Side chain substitutions in a nanobody against toxin RelE4

The target is the bacterial toxin RelE4: MLIGAFMQNRPVRWLALALEDLHEIAAYLAEKDSDAGKQIAQCVWNAGQSLASMPSRGRAGRVAGTRELVLVDFPYFIAYRVVKSEVQILRVLHTARRYPQ

The starting nanobody, numbered sequentially along its chain: EVQLVESGGGLVQPGGSLRLSCAASGFSLKSPLVIHWVRRAPGKGEELVARIIPFIGNTYYADSVKGRFTISADISKNTAYLQMNSLRVEDTAVYYCARSSEGGSNPSYLNYIDHWGQGTLVTVSS

Co-folded model of the target and the binder:
Amino acid sequence: MLIGAFMQNRPVRWLALALEDLHEIAAYLAEKDSDAGKQIAQCVWNAGQSLASMPSRGRAGRVAGTRELVLVDFPYFIAYRVVKSEVQILRVLHTARRYPQ
Amino acid sequence: EVQLVESGGGLVQPGGSLRLSCAASGFSLKSPLVIHWVRRAPGKGEELVARIIPFIGNTYYADSVKGRFTISADISKNTAYLQMNSLRVEDTAVYYCARSSEGGSNPSYLNYIDHWGQGTLVTVSS
């Protein structure tokens, strides 16, 4: 069937594990610099939200059926997938971390 | 036991202000979760009014309330707030505080709410 060509904006859904990942990043960095942790978490959140209008922005992911948005300014990437009704944020991981392990 | 207890509702004239509080217990607002304000007006379904992700501070507002309402959270008091200014008759509703462990911009994510408060009535009338 065709068409994946519609819909410029899909809702972005952050699954529970992705929110947990984001929380861990914010908490870890806050121990070193309280403002930096929150600011980085906000930037990561905004990058994930941008996938509503730009779902192909990330590269093909290491896990089949997923994509990865590598963040330019931070050592993190967003693992996500695009499904018919939404973009699902699956994980937020440090670029040096083993994945999918 | 997880609980959300709303307060601050009441009768107010058009153009007036109210501040709603949502006191959380059984969990911390530091947790990776989302707090929502949802309202039910007479003859209408549920409408997401605002949400906040307390641990990062990001917020969302429905178009109908942007510029008039402000959601916030005080983690030290484990309480979320909805400041409602420039109130209109159409803001009359029961306002609920709600929690979810997933976030996003999906209008349907009311389906991911796992706890609701009992609600507080706001009546805007002259």
């Amino acid at each position: 069937m065709l068409i994946g060509a519609f819909m410029q904006n899909r809702p972005v859904r952050w699954l529970a594990l992705a929110l947990e990942d984001l929380h861990e990043i914010a908490a870890y960095l806050a121990e070193k610099d309280s403002d930096a942790g929150k600011q980085i978490a906000q930037c990561v959140w905004n990058a994930g939200q941008s996938l509503a209008s730009m779902p192909s922005r990330g590269r093909a992911g290491r896990v089949a059926g997923t994509r990865e948005l590598v963040l330019v300014d931070f050592p993190y990437f967003i693992a996500y997938r695009v499904v018919k009704s939404e973009v699902q944020i699956l994980r937020v991981l440090h670029t040096a971390r083993r994945y999918p392990q | 036991e997880v609980q959300l207890v709303e307060s601050g509702g009441g009768l107010v004239q058009p153009g007036g202000s109210l501040r709603l509080s949502c006191a959380a217990s059984g969990f911390s607002l530091k947790s990776p979760l989302v707090i929502h304000w949802v309202r039910r007006a007479p003859g209408k379904g549920e409408e997401l009014v605002a949400r906040i992700i307390p641990f990062i501070g990001n917020t969302y507002y429905a178009d109908s309330v942007k510029g008039r309402f402000t959601i916030s959270a005080d983690i030290s008091k484990n309480t979320a707030y909805l400041q409602m200014n420039s109130l209109r008759v159409e803001d009359t509703a029961v306002y609920y505080c709600a929690r979810s462990s997933e976030g996003g911009s999906n209008p349907s994510y009311l389906n991911y709410i796992d706890h609701w408060g009992q609600g507080t009535l706001v009546t805007v009338s002259s």

Nothing here was measured in a lab: the structures are computed, and each effect is judged from the predicted interface.

Is the Gly104Tyr mutant predicted to be a better binder than the starting nanobody? Result: no, it is predicted to be comparable. Gly104, in the binder's CDR3 loop, only grazes the target's Val12, Arg13, Trp14 and Trp45. Tyrosine is much larger, yet it merely brushes target Val12, Trp45 and Gln49, apparently finding no firm seat. The starting design remains the current lead.

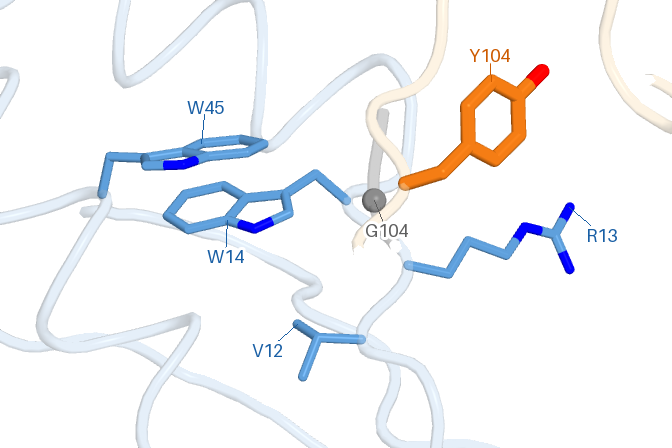
Gly104Tyr with target Val12, Arg13, Trp14 and Trp45, showing the old residue in gray, the new one in orange and the target's in blue. The close-ups each come from a single predicted structure, whose polar contacts are dashed; only those that persist from model to model count as bonds in the text.

If Ser101Leu were adopted, would it be worth keeping? Result: yes, predicted binding improves. Both side chains at this CDR3 position make only light contact with target Ala16 and Leu19. The gains appear in CDR2, where binder Phe55 now meets target Leu19 and Ala26, and binder Asn58 hydrogen bonds to target Asn46. A nonpolar residue may suit these surroundings and help the loops settle. This mutant becomes the current lead.

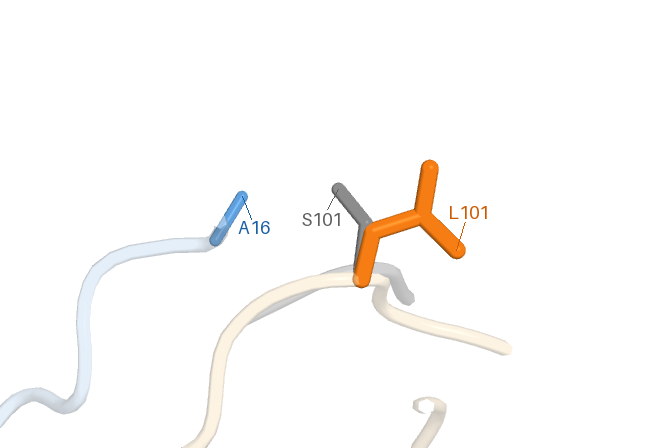
Ser101Leu beside target Ala16.

How does Asn58Thr change affinity? Result: it is predicted to stay about the same. In CDR2, Asn58 lies against target Gln42 and Trp45 and hydrogen bonds to Asn46. The shorter threonine keeps only the Trp45 contact, which suggests that the others contribute little. The current lead keeps Asn58.

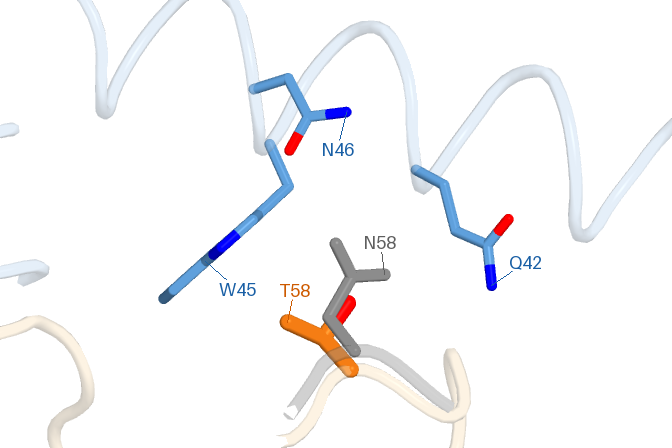
Asn58Thr with target Gln42, Trp45 and Asn46.

Is binding preserved, improved or reduced following Leu101Met? Result: modelled binding is preserved. Methionine skims target Ala16 and Leu19 just as leucine does, so a flexible nonpolar chain seems to serve as well as a branched one. Leu101 stays.

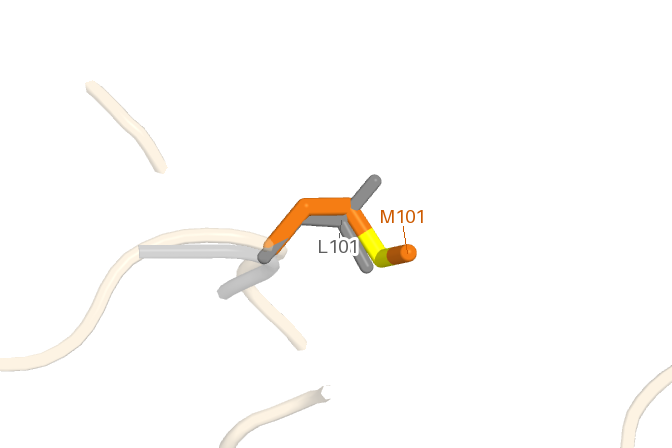
Leu101Met, with no target residue close enough to be drawn.

Will the target be bound less tightly after Pro32Glu? Result: yes, predicted binding is far weaker. Pro32, in CDR1, rests against Leu19, Glu20 and His23 on a target helix. The mutant cannot be placed reliably, so its contacts are unknown. Glutamate removes proline's backbone constraint and could bring a negative charge close to target Glu20, and either might hurt. Pro32 stays.

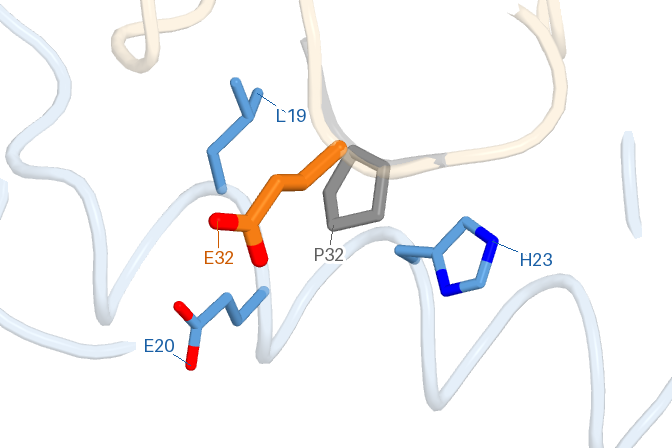
Pro32Glu laid onto the current lead's pose, with target Leu19, Glu20 and His23.

Would Glu102Leu be worth keeping? Result: no, predicted binding declines sharply. Glu102, in CDR3, forms a salt bridge with target Arg13 and lies against Leu15 and Ala16. Leucine could offer nonpolar contact but cannot pair with arginine's charge. That is a likely cause, though there is no dependable model of the mutant complex to check. Glu102 is retained.

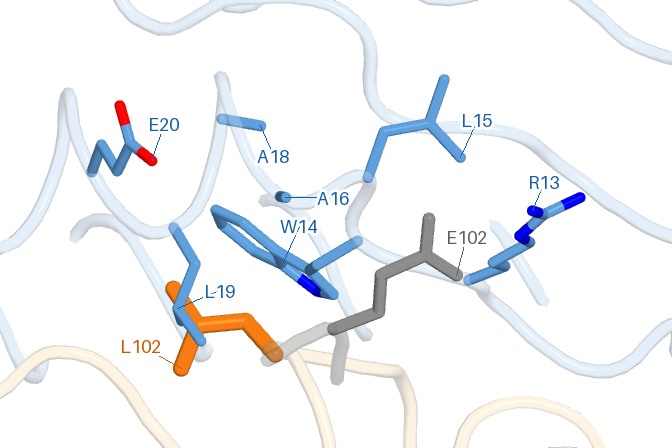
Glu102Leu laid onto the current lead's pose, with target residues including Arg13, Leu15 and Ala16.

How does Glu102Trp change affinity? Result: it is predicted to lower it greatly. Again the mutant's position on the target is uncertain. Tryptophan offers more surface than leucine but also gives up the salt bridge to target Arg13, so hydrophobic bulk appears to be a poor exchange for that charge pair. The current lead is unchanged.

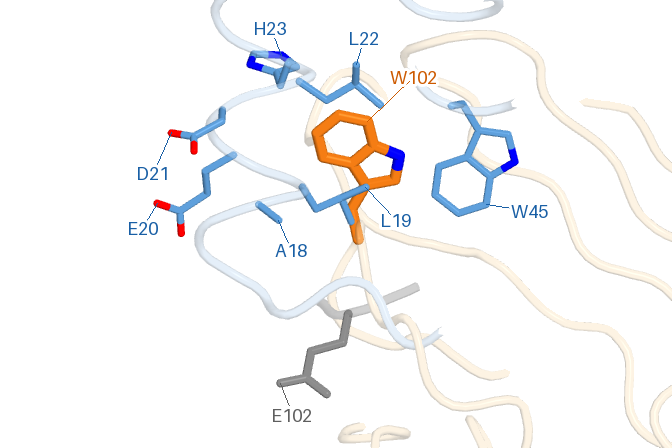
Glu102Trp laid onto the current lead's pose, with target residues including Leu19, Leu22, His23 and Trp45.

Is binding preserved, improved or reduced following Gly103Tyr? Result: predicted binding is improved. Gly103, in CDR3, makes a main chain hydrogen bond to the backbone of Trp14 on a target strand. Tyrosine keeps that bond and sets its ring against target Trp14 and Trp45. This aromatic contact seems to outweigh losses in CDR2, where Phe55 leaves target Leu19 and Ala26 and Asn58 loses its bond to target Asn46. Tyr103 joins Leu101 in the current lead.

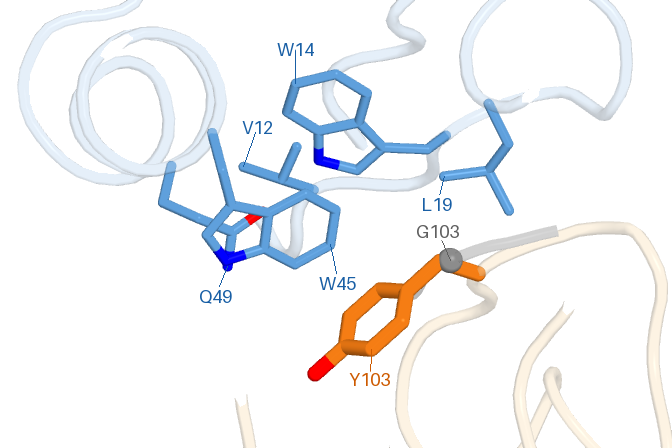
Gly103Tyr with target Val12, Trp14, Leu19, Trp45 and Gln49.

Will the target be bound less tightly after Tyr103Phe? Result: no, it is expected to be held about equally tightly. Phenylalanine keeps the backbone bond and the contacts with both target tryptophans, suggesting that the hydroxyl is dispensable. Nearby, binder Tyr60 touches and hydrogen bonds to target Trp45 as binder Asn58 leaves it, and binder Ile56 reaches target Leu22. Tyr103 stays.

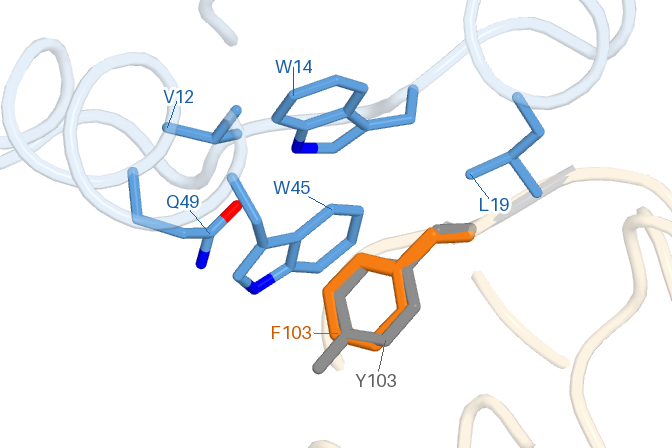
Tyr103Phe with target residues including Trp14 and Trp45.

Is the Ile56Trp mutant predicted to be the better binder? Result: no, it is predicted to be worse. Ile56, in CDR2, touches target Trp45 and hydrogen bonds through its backbone to Gln42. Tryptophan spreads across target Leu22, Ala41, Gln42 and Trp45, but that bond is gone, as is one between binder Tyr112 and target Arg13. The large ring may push the loop out of position against the helices. Ile56 stays.

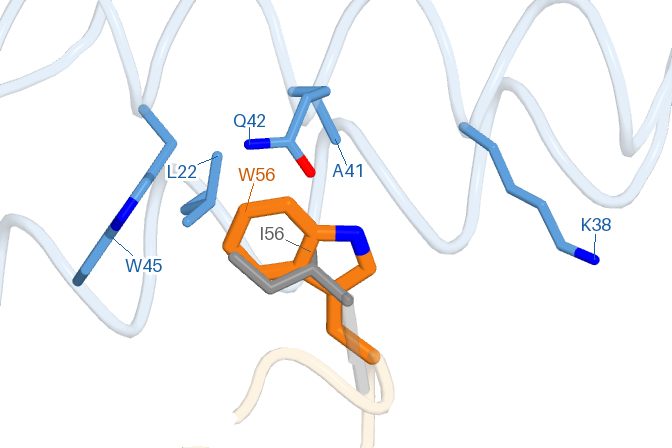
Ile56Trp with target Leu22, Lys38, Ala41, Gln42 and Trp45.

If Tyr103Leu were adopted, would it be worth keeping? Result: no, computed binding declines steeply. Like tyrosine, leucine bonds to the backbone of target Trp14 and touches both Trp14 and Trp45, so the contacts alone do not explain the drop. A flat ring may fit the tryptophans in a way that a branched chain cannot. The current lead keeps Tyr103.

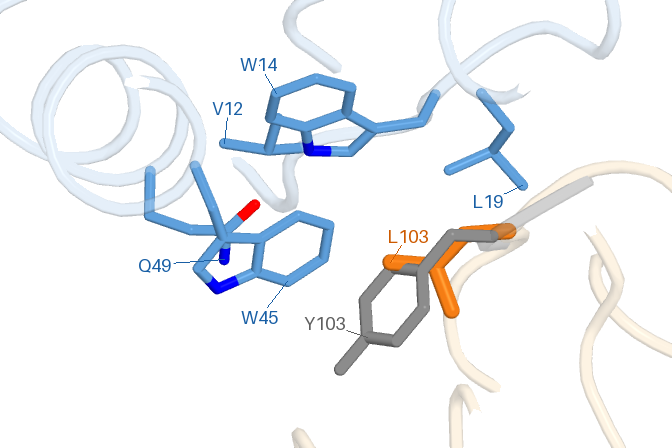
Tyr103Leu with target Val12, Trp14, Leu19, Trp45 and Gln49.

How does Tyr103Asp change affinity? Result: it is predicted to lower it. Aspartate keeps the backbone bond and contact with target Trp14 but no longer reaches Trp45. Binder Phe55 gains target Ala26, while binder Ser105 loses target Pro11. The missing ring is again a plausible cause, although it is unclear why aspartate costs less than leucine. Tyr103 remains.

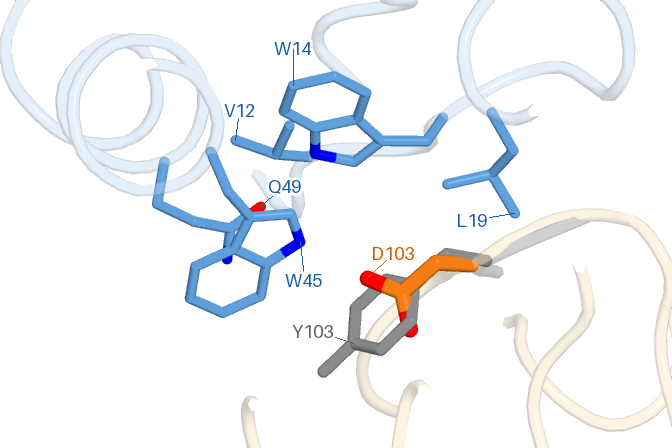
Tyr103Asp with target residues including Trp14 and Trp45.

Is binding preserved, improved or reduced following Leu101Ile? Result: predicted binding is preserved. Isoleucine sits more firmly against target Ala16, whereas leucine only brushes Ala16 and Leu19. With leucine, methionine and isoleucine all comparable, nonpolar character seems to matter more here than exact shape. Leu101 stays.

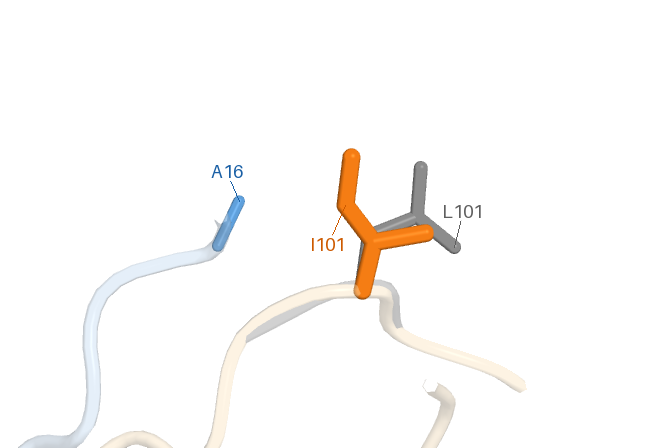
Leu101Ile beside target Ala16.

Will the target be bound less tightly after Ile53Met? Result: no, modelled binding is about as tight. Either side chain at this CDR2 position supplies a nonpolar surface for target Trp45. Binder Asn58 gains a hydrogen bond to target Gln42 and binder Ile56 loses touch with target Trp45, changes that may offset each other. Ile53 is retained.

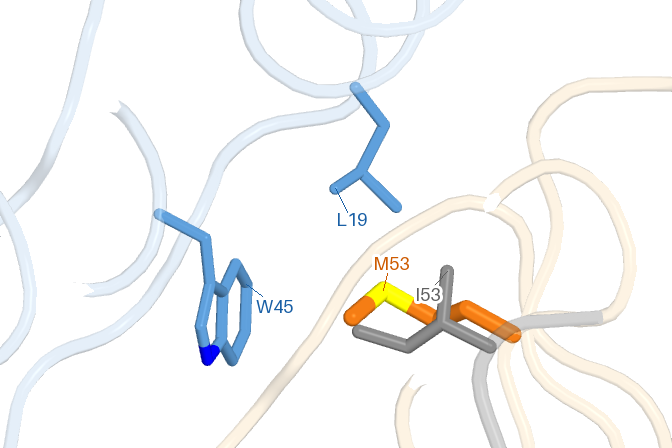
Ile53Met with target Leu19 and Trp45.

Is the Ile56Tyr mutant predicted to be the better binder? Result: no, it is predicted to be far worse. Tyrosine keeps isoleucine's contact with target Trp45 and adds Ala41, but loses the backbone hydrogen bond to Gln42. Binder Tyr112 also loses its bond to target Arg13. Tryptophan shows the same losses, suggesting that large rings fit this position badly. Ile56 stays.

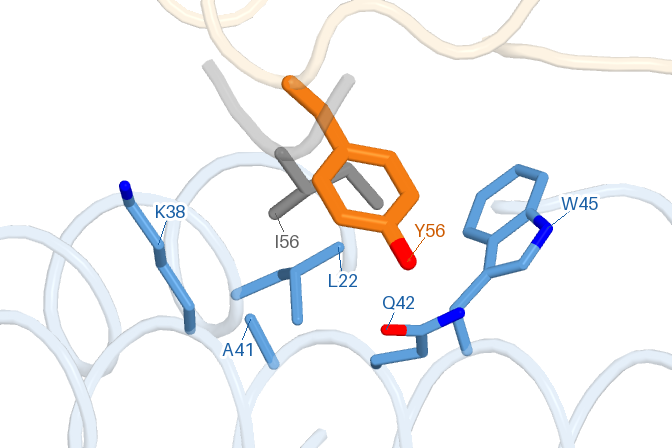
Ile56Tyr with target Leu22, Lys38, Ala41, Gln42 and Trp45.

Would Pro32Val be worth keeping? Result: no, predicted binding falls a long way. Valine meets the same target residues as proline, Leu19, Glu20 and His23, so the contacts give no explanation. Since both neutral valine and charged glutamate fare poorly, proline's ring may be needed to hold CDR1 in shape. The current lead keeps Pro32.

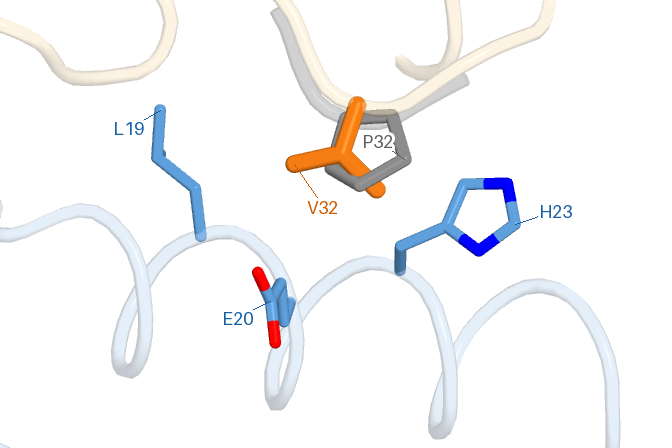
Pro32Val with target Leu19, Glu20 and His23.

How does Gly104Tyr change affinity when made in the current lead, with Leu101 and Tyr103? Result: it is predicted to raise it. Glycine only grazes target Arg13, whereas tyrosine lies against Pro11, Arg13 and Glu86 and hydrogen bonds to Glu86. Binder Ser105 trades contact with target Pro11 for hydrogen bonds to the Val12 backbone, binder Asn106 meets target Pro11, and binder Tyr112 lets go of target Arg13. The same substitution is neutral in the starting design, so Leu101, Tyr103 or both may steer the ring to this site. This mutant becomes the current lead.

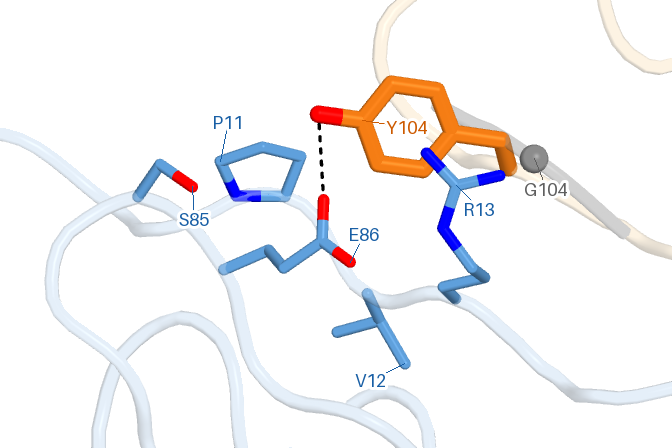
Gly104Tyr with target Pro11, Val12, Arg13, Ser85 and Glu86.

With Tyr104 in place, is binding preserved, improved or reduced following Tyr103Leu? Result: predicted binding is greatly reduced. Leucine again keeps the backbone bond and the contacts with target Trp14 and Trp45, though binder Ile56 loses its backbone bond to target Gln42. A ring at binder position 104 apparently cannot stand in for one at 103. Tyr103 stays.

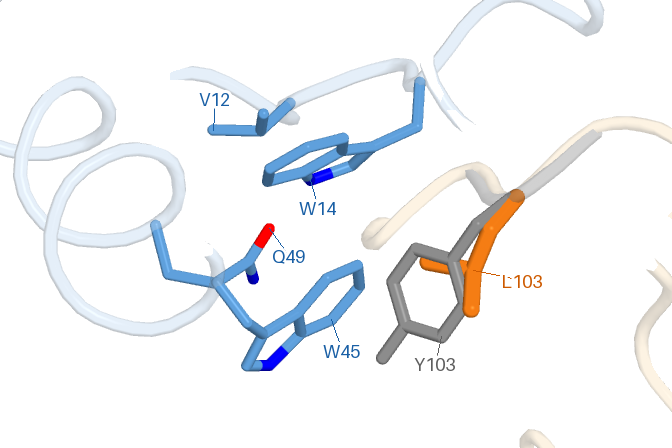
Tyr103Leu with target Val12, Trp14, Trp45 and Gln49.

The best design of the series is Ser101Leu+Gly103Tyr+Gly104Tyr, which has a confidently modelled interface and is predicted to bind far better than the start.

Its sequence is: EVQLVESGGGLVQPGGSLRLSCAASGFSLKSPLVIHWVRRAPGKGEELVARIIPFIGNTYYADSVKGRFTISADISKNTAYLQMNSLRVEDTAVYYCARSLEYYSNPSYLNYIDHWGQGTLVTVSS

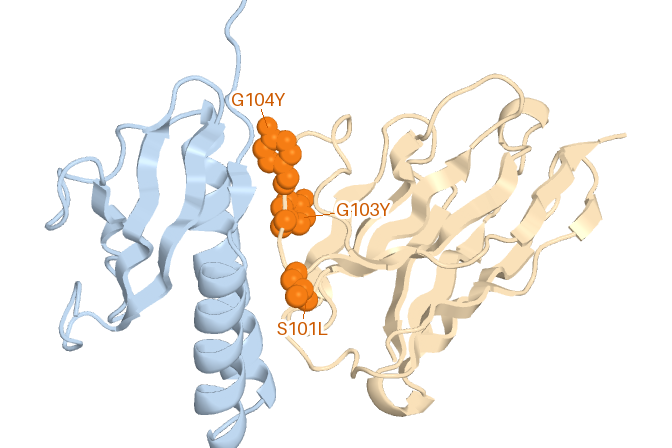
The final complex, with the target pale blue, the binder pale orange and the side chains of Ser101Leu+Gly103Tyr+Gly104Tyr as orange spheres.

Against RelE4, the predictions favor a CDR3 that runs along the target strand, with backbone hydrogen bonds from binder positions 103 and 105 to target Trp14 and Val12. Within that loop they favor glutamate at 102 to pair with target Arg13, tyrosine or phenylalanine at 103 against target Trp14 and Trp45, and leucine, isoleucine or methionine at 101. Tyrosine at 104, reaching target Pro11, Arg13 and Glu86, helps with Leu101 and Tyr103 present.

Facing the target helices, the predictions favor proline at binder position 32 and isoleucine at 56. Positions 53 and 58, both beside target Trp45, tolerate methionine and threonine respectively, while binder Phe55 covers target Leu22 and His23 and is not varied here. The binder changes to avoid are replacing Pro32, trading the charge at 102 for hydrophobic bulk, removing the ring at 103 and putting a large aromatic side chain at 56.